Researcher: The target is a NIPSNAP family containing protein from the Terrabacteria group.

Target sequence: MHQLRIYTIKQGEMAAWISEWKSLIAPLRRKFGFEVVGAWTVDEERFIWMLHYDGPKSWEEVDAEYYNSEERKAIDPDPARHIEKSEHFLMREVRA

Starting nanobody, numbered sequentially: QVQLVESGGGLVQAGGSLRLSCGASGTTSDLHLMGWYRQASGKQRELVASIKRSGSTNYADSVKGRFTISRDNAKNTVYLQMNSLKPEDTAVYYCKALQANIKTWDSYWGQGTQVTVSS

This is the structural model for those sequences.
Amino acid sequence: MHQLRIYTIKQGEMAAWISEWKSLIAPLRRKFGFEVVGAWTVDEERFIWMLHYDGPKSWEEVDAEYYNSEERKAIDPDPARHIEKSEHFLMREVRA
Amino acid sequence: QVQLVESGGGLVQAGGSLRLSCGASGTTSDLHLMGWYRQASGKQRELVASIKRSGSTNYADSVKGRFTISRDNAKNTVYLQMNSLKPEDTAVYYCKALQANIKTWDSYWGQGTQVTVSS
Repeated sequence: MHQLRIYTIKQGEMAAWISEWKSLIAPLRRKFGFEVVGAWTVDEERFIWMLHYDGPKSWEEVDAEYYNSEERKAIDPDPARHIEKSEHFLMREVRA
Repeated sequence: QVQLVESGGGLVQAGGSLRLSCGASGTTSDLHLMGWYRQASGKQRELVASIKRSGSTNYADSVKGRFTISRDNAKNTVYLQMNSLKPEDTAVYYCKALQANIKTWDSYWGQGTQVTVSS
């Protein structure tokens, strides 16, 4: 299963967001069995990234384990403070 | 590779005090969380106290008001001051640390130090 994530980052905070995402968020997603498919900027404010998970647990279970983890709670200050708006879409693959 | 070494355990009378120390080596980067767990004979390992890099602390209910966790970020060292010790505090005390790297997060454990509280 894949999830698209579209973030609007607070003006002037994109570089800080990317730094914290690379060093803290992406590695923790990988620890919980997610693949980070990729990440992109659209402009100065929009950051788009995609997660993939194909493990034995449901998406909801593994996502809850991530957010409830000791590691996620240990992140301070929270990188989410850079996000003005977020949208998430669970997606089904369409094969070519 | 991060290595954690505990010290300060021992035998103490009920009502007494001990101070545990845990030094981290093998890293130049921050340890995001450091803390103490304990395991009494025949029981599951349980959280005692933890402290974030920021200084924010968390304590098990059974030790609140008696134990104080602190850290020295410059030395990568965490301390546990244990006051008003009770026989039920008898356990092996383990240091734990959490660290992010570019691929994943790792947890590290020390070897443990025995604390024995006699009545």

Modeller: Every structure and binding effect here is computed, not measured.

Researcher: Does the nanobody lose affinity with phenylalanine in place of Leu33, tyrosine in place of Lys52 and isoleucine in place of Thr104?

Modeller: Yes, predicted affinity falls sharply, with no reliable pose. In the baseline, Leu33 rests against the target's Glu70 and Ala74, while Lys52 hydrogen-bonds to the target's Lys73 backbone. Two rings may crowd that patch.

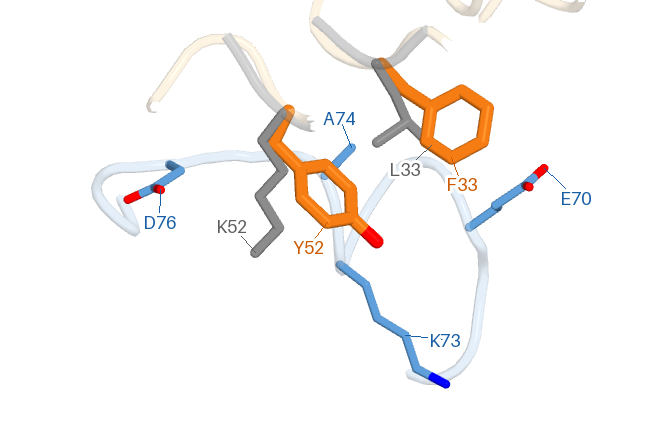
Tyr52 and Phe33 overlaid on the baseline pose near target Glu70, Lys73, Ala74 and Asp76, with old side chains gray, new ones orange and target residues blue. These views use one predicted model apiece and draw its polar contacts as dashes; only those that persist from model to model count as bonds in the text.

Researcher: What would you expect from glutamate in place of Lys96?

Modeller: Much weaker binding, likely. Lys96, in CDR3, forms a salt bridge with the target's Glu70. Reversing the charge presumably turns attraction into repulsion, and no convincing complex emerges.

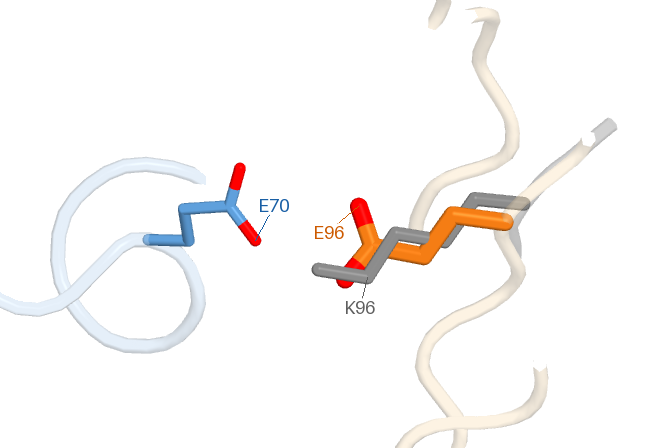
Glutamate in place of Lys96, with target Glu70.

Researcher: Should valine in place of His32, isoleucine in place of Leu33 and tyrosine in place of Leu98 go into affinity maturation?

Modeller: No, they seem to undermine predicted binding badly. His32 lies against the target's Leu24, and both leucines against its Glu70. Reshaping all three may spoil the fit, but no pose is dependable enough to show how.

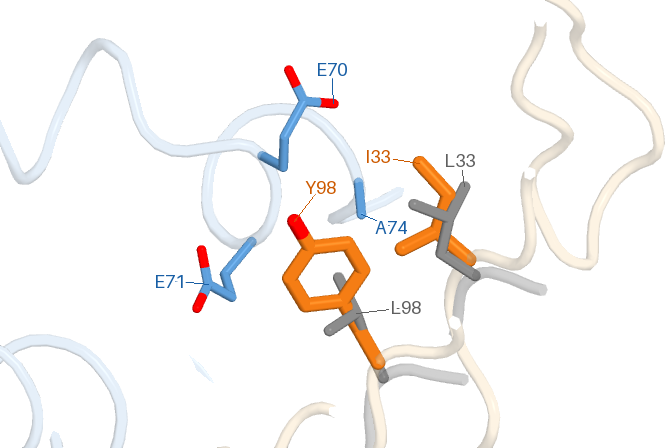
Tyr98 and Ile33, with target Glu70, Glu71 and Ala74.

Researcher: Is affinity lost with threonine in place of Ser54, glutamine in place of Lys96 and serine in place of Ala100?

Modeller: Yes, heavily in the prediction, and the pose becomes uncertain. Neutral glutamine cannot keep the salt bridge to the target's Glu70. Ser54's hydrogen bond to the target's Asp76 may also suffer.

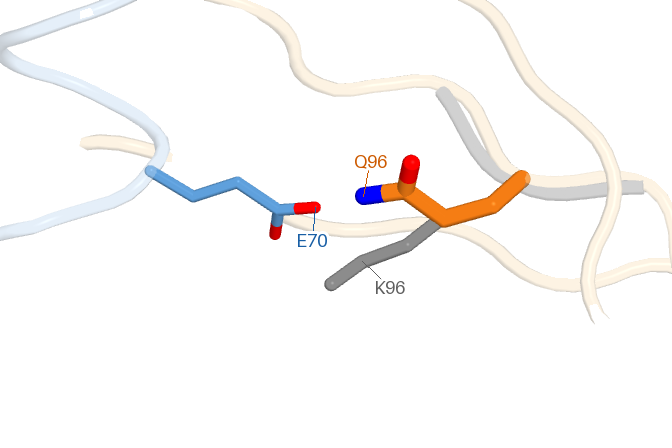
Gln96 overlaid on the baseline pose, with target Glu70.

Researcher: What about arginine in place of Lys96, proline in place of Thr104 and glutamate in place of Asp106?

Modeller: Expect far weaker binding, with no settled pose. Arginine keeps the positive charge facing the target's Glu70 but is bulkier. Alternatively, proline may distort CDR3, although Thr104 itself only grazes the target.

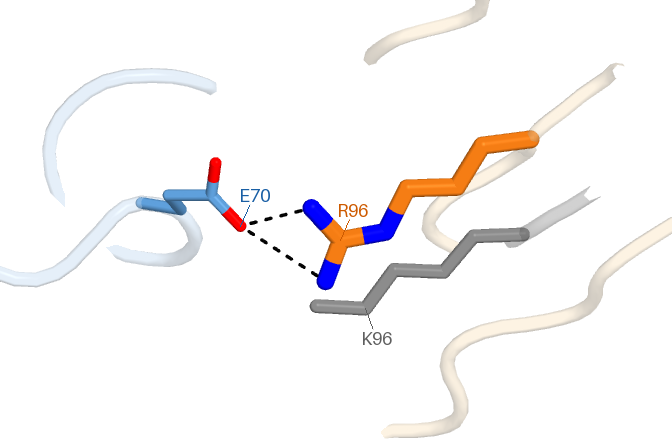
Arginine in place of Lys96, with target Glu70.

Researcher: Should we adopt phenylalanine in place of Asn101, tyrosine in place of Thr104 and phenylalanine in place of Trp105?

Modeller: No, modelled binding collapses, along with confidence in the pose. Trp105 nestles among the target's Leu24, Pro27, Leu28, Glu71 and Ile75, and hydrogen-bonds to that leucine 24 backbone. Phenylalanine is smaller and lacks the ring NH, a plausible cause among the three.

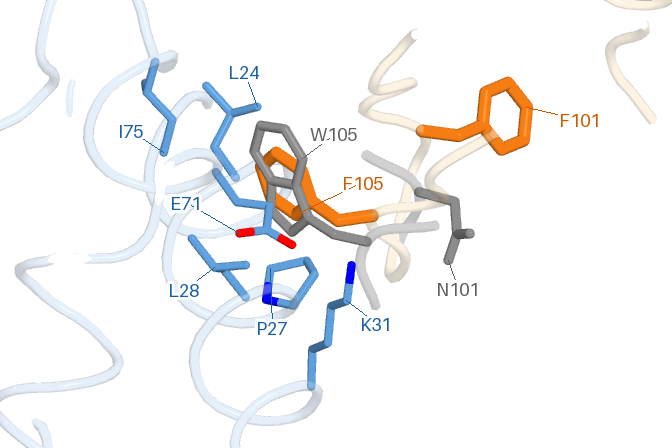
Phe105 and Phe101, with target Leu24, Pro27, Leu28 and Ile75.

Researcher: Does affinity drop with leucine in place of Lys96, leucine in place of Ile102 and isoleucine in place of Thr104?

Modeller: Yes, steeply in the model, which finds no credible placement. Ile102 bonds to the target's Arg30 through its backbone, which leucine could also do. Losing the charge opposite the target's Glu70 is the likelier problem.

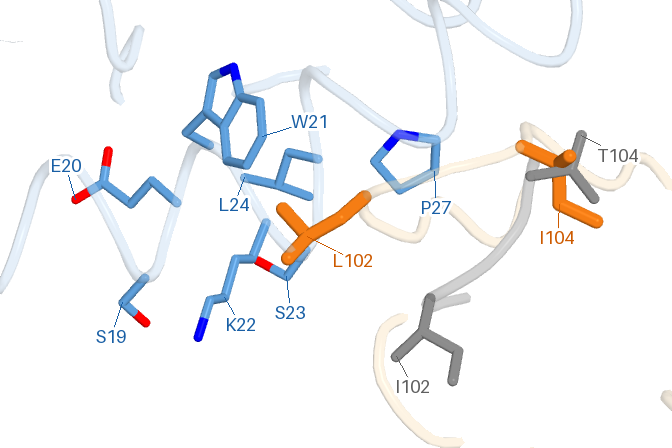
Leu102 and Ile104 overlaid on the baseline pose, with target Lys22, Ser23, Leu24 and Pro27.

Researcher: What would you expect from leucine in place of Arg53?

Modeller: Stronger binding, probably, so this becomes the baseline. Neither side chain at this CDR2 position touches the target consistently, so contacts don't explain the gain.

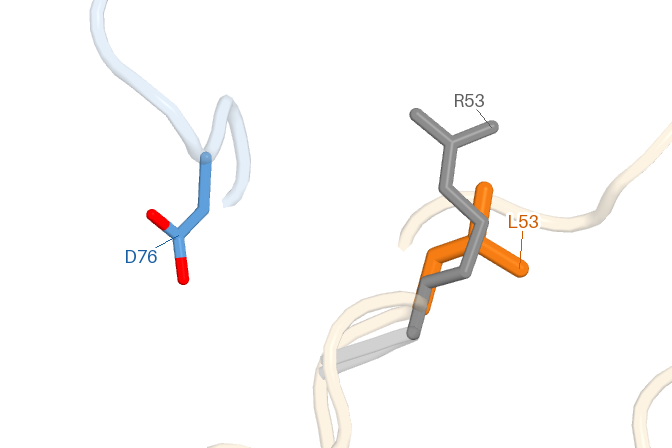
Leucine in place of Arg53, with target Asp76.

Researcher: Should asparagine in place of Asp30, arginine in place of His32 and threonine in place of Ser107 go forward?

Modeller: Yes, they seem to boost predicted binding and all join the baseline. Arg32 keeps histidine's contact with the target's Leu24, Thr107 now brushes the target's Glu71 as well as Lys31, and Asn30 makes no lasting contact. Such small differences single out no cause.

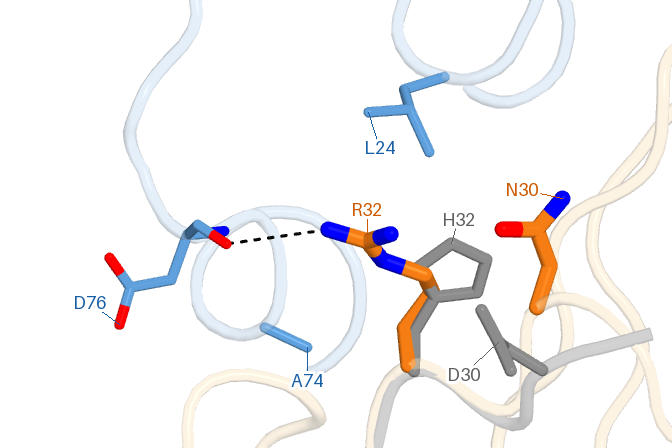
Arg32 and Asn30, with target Leu24, Ala74 and Asp76.

Researcher: Does it lose affinity with proline in place of Asn101, tyrosine in place of Trp105 and isoleucine in place of Thr107?

Modeller: Yes, the computed loss is large and the pose unresolved. Tyrosine probably cannot reproduce tryptophan's fit between the target's Leu24, Leu28 and Ile75, though proline could also bend the loop.

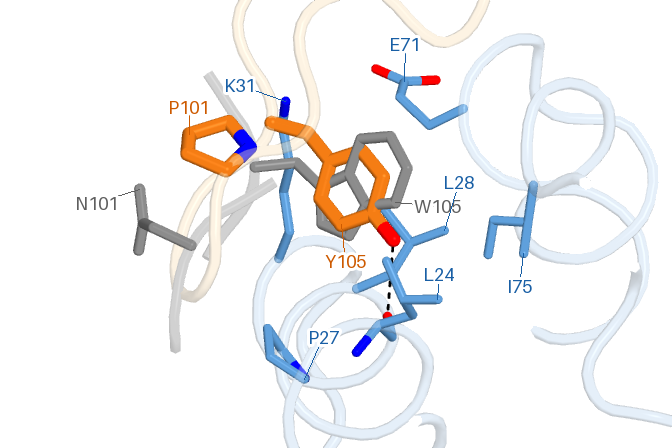
Tyr105 and Pro101, with target Leu24, Pro27, Leu28 and Ile75.

Researcher: And lysine in place of Leu33, asparagine in place of Ser54 and tryptophan in place of Thr104?

Modeller: Expect much weaker binding, without a trustworthy pose. Lysine puts a charge where leucine meets the target's nonpolar Ala74, and asparagine may miss serine's bond to the target's Asp76. Their effects can't be separated from tryptophan's bulk.

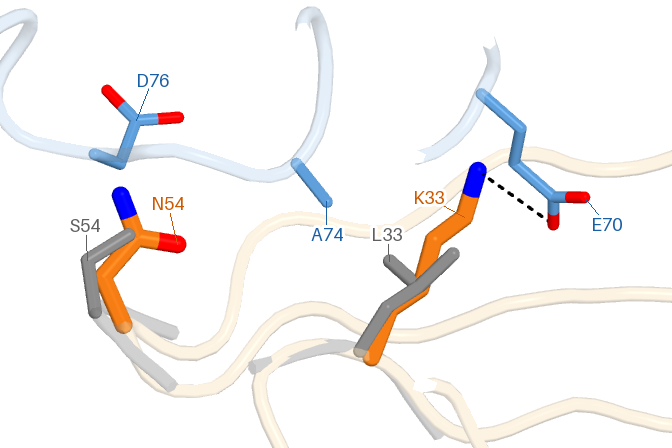
Lys33 and Asn54, with target Glu70, Ala74 and Asp76.

Researcher: Should we take up isoleucine in place of Leu31, threonine in place of Asn101 and serine in place of Ile102?

Modeller: Yes, modelled binding improves, giving a new baseline. Serine gives up isoleucine's contact with the target's Lys22 but keeps the backbone bond to its Arg30. Position 31 still has no regular contact and position 101 stays peripheral, so the gain is unexplained.

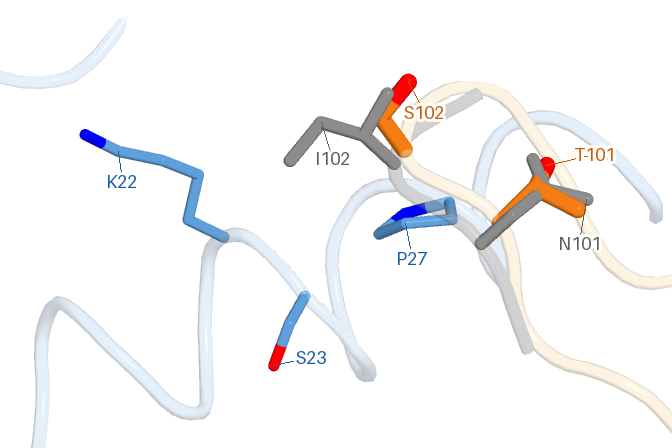
Ser102 and Thr101, with target Lys22, Ser23 and Pro27.

Researcher: Is affinity lost with tyrosine in place of Asn30, phenylalanine in place of Leu33 and arginine in place of Lys103?

Modeller: Yes, predicted affinity is far lower. Phe33 keeps the target's Ala74 but loses Glu70, Tyr30 loses a light touch on the target's Ser23 and Leu24, and Arg103 no longer skims the target's Arg30. The binder's Ser102 also loses its backbone bond, and Trp105 its packing against the target's Leu24.

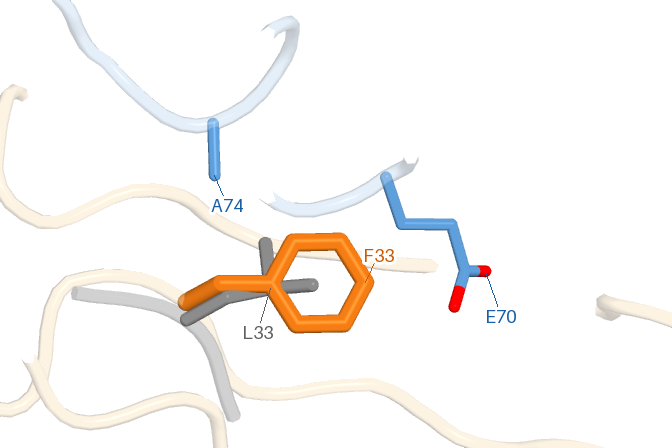
Phenylalanine in place of Leu33, with target Glu70 and Ala74.

Researcher: What would you expect from leucine in place of Arg32, glutamate in place of Lys52 and tyrosine in place of Leu98?

Modeller: Far weaker binding, likely, with no clear docking position. Glutamate cannot donate lysine's hydrogen bond to the target's Lys73 backbone and may repel its Asp76. The other two changes could also disturb packing.

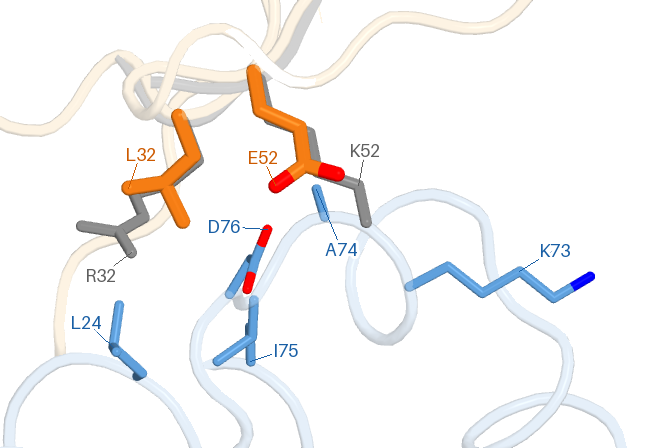
Glu52 and Leu32 overlaid on the baseline pose, with target Leu24, Lys73, Ala74 and Asp76.

Researcher: Should glutamate in place of Leu98, alanine in place of Ser102 and serine in place of Thr107 go in?

Modeller: No, predicted binding suffers greatly and the pose is doubtful. Leu98 lies against the target's Glu70 and Glu71, where another acid probably meets repulsion, though this step doesn't isolate it.

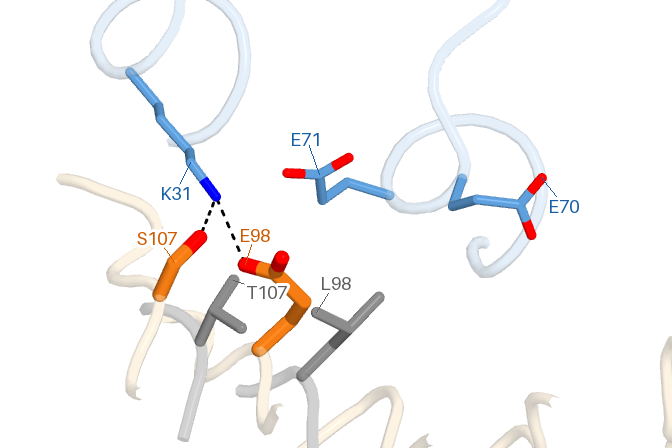
Glu98 and Ser107, with target Lys31, Glu70 and Glu71.

Researcher: Does tyrosine in place of Asn30, alone, cost affinity?

Modeller: Yes, a great deal in the prediction. Its slight contact with the target's Ser23 and Leu24 disappears. The binder's Arg32 and Trp105 both stop packing against that leucine, and Ser102 loses its bond to the target's Arg30. The ring may shift the whole interface, and could account for the earlier loss involving it.

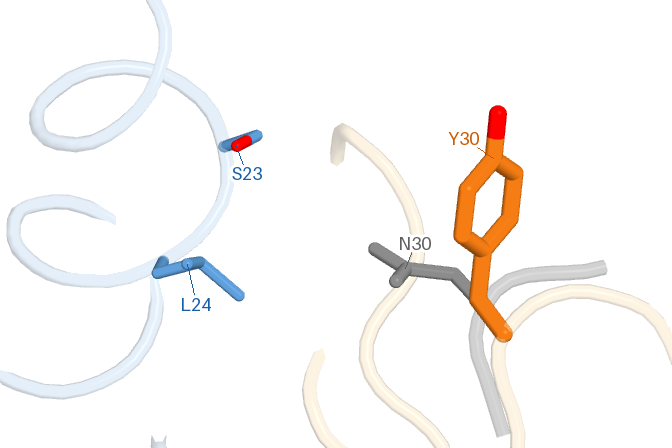
Tyrosine in place of Asn30, with target Ser23 and Leu24.

Researcher: What about lysine in place of Arg32, glycine in place of Ser54 and methionine in place of Ser102?

Modeller: Expect much weaker binding. Lys32 only skims the target's Leu24 and Ala74, and Gly54 loses the bond to its Asp76. Met102 leans on the target's Lys22 and Ser23 but drops the bond to Arg30. A new hydrogen bond from the binder's Thr107 to the target's Lys31 apparently cannot compensate.

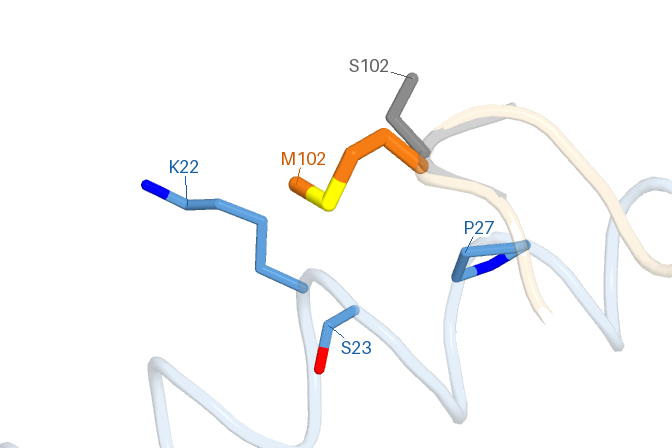
Methionine in place of Ser102, with target Lys22, Ser23 and Pro27.

Researcher: Should tyrosine in place of Lys52, arginine in place of Lys96 and tyrosine in place of Trp105 go forward?

Modeller: No, computed binding is far poorer, with no believable pose. These residues hold the target's Lys73 backbone, Glu70 and the Leu24 patch respectively, so even similar side chains may disturb all three anchors.

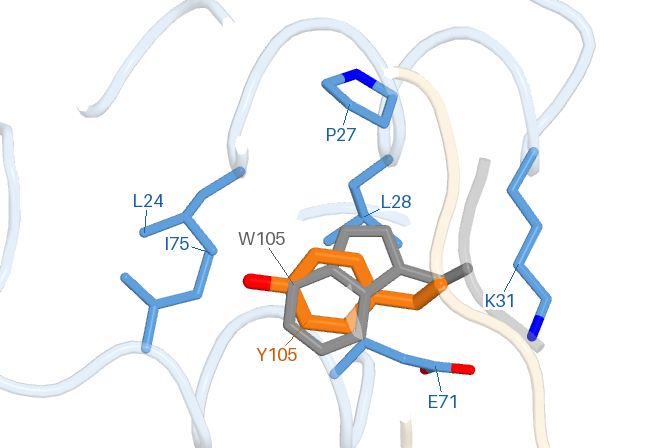
Tyr105 overlaid on the baseline pose, with target Leu24, Pro27, Leu28 and Ile75.

Researcher: Which design is best overall?

Modeller: The baseline carrying Asn30, Ile31, Arg32, Leu53, Thr101, Ser102 and Thr107. It is predicted to bind far better than the start, with a confidently modelled interface.

Final sequence: QVQLVESGGGLVQAGGSLRLSCGASGTTSNIRLMGWYRQASGKQRELVASIKLSGSTNYADSVKGRFTISRDNAKNTVYLQMNSLKPEDTAVYYCKALQATSKTWDTYWGQGTQVTVSS

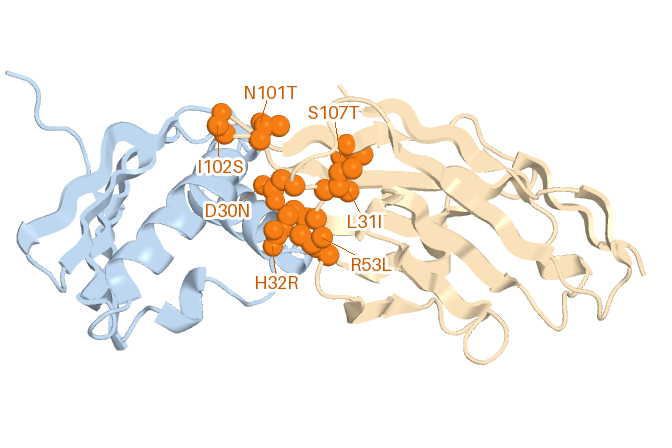
The final complex, target pale blue and binder pale orange, with changed side chains as orange spheres.

Researcher: What does this target want from a binder?

Modeller: The predictions favor tryptophan at 105 for the target's nonpolar helical patch around Leu24, with Arg32 alongside. Around the target's Glu70, they favor Lys96 for the salt bridge, framework Tyr37 for a hydrogen bond, and leucines at 33 and 98 for packing. Lys52 and Ser54 supply hydrogen bonds to the target's Lys73 backbone and Asp76, while serine at 102 preserves the backbone bond to its Arg30.

The clearest things to avoid are glutamate at 96 and tyrosine at 30, each damaging alone in the model. Acids at 52 or 98 and smaller rings at 105 look unfavorable too, but appear only in combinations. The predicted gains come from changes around the edges that leave the central contacts intact.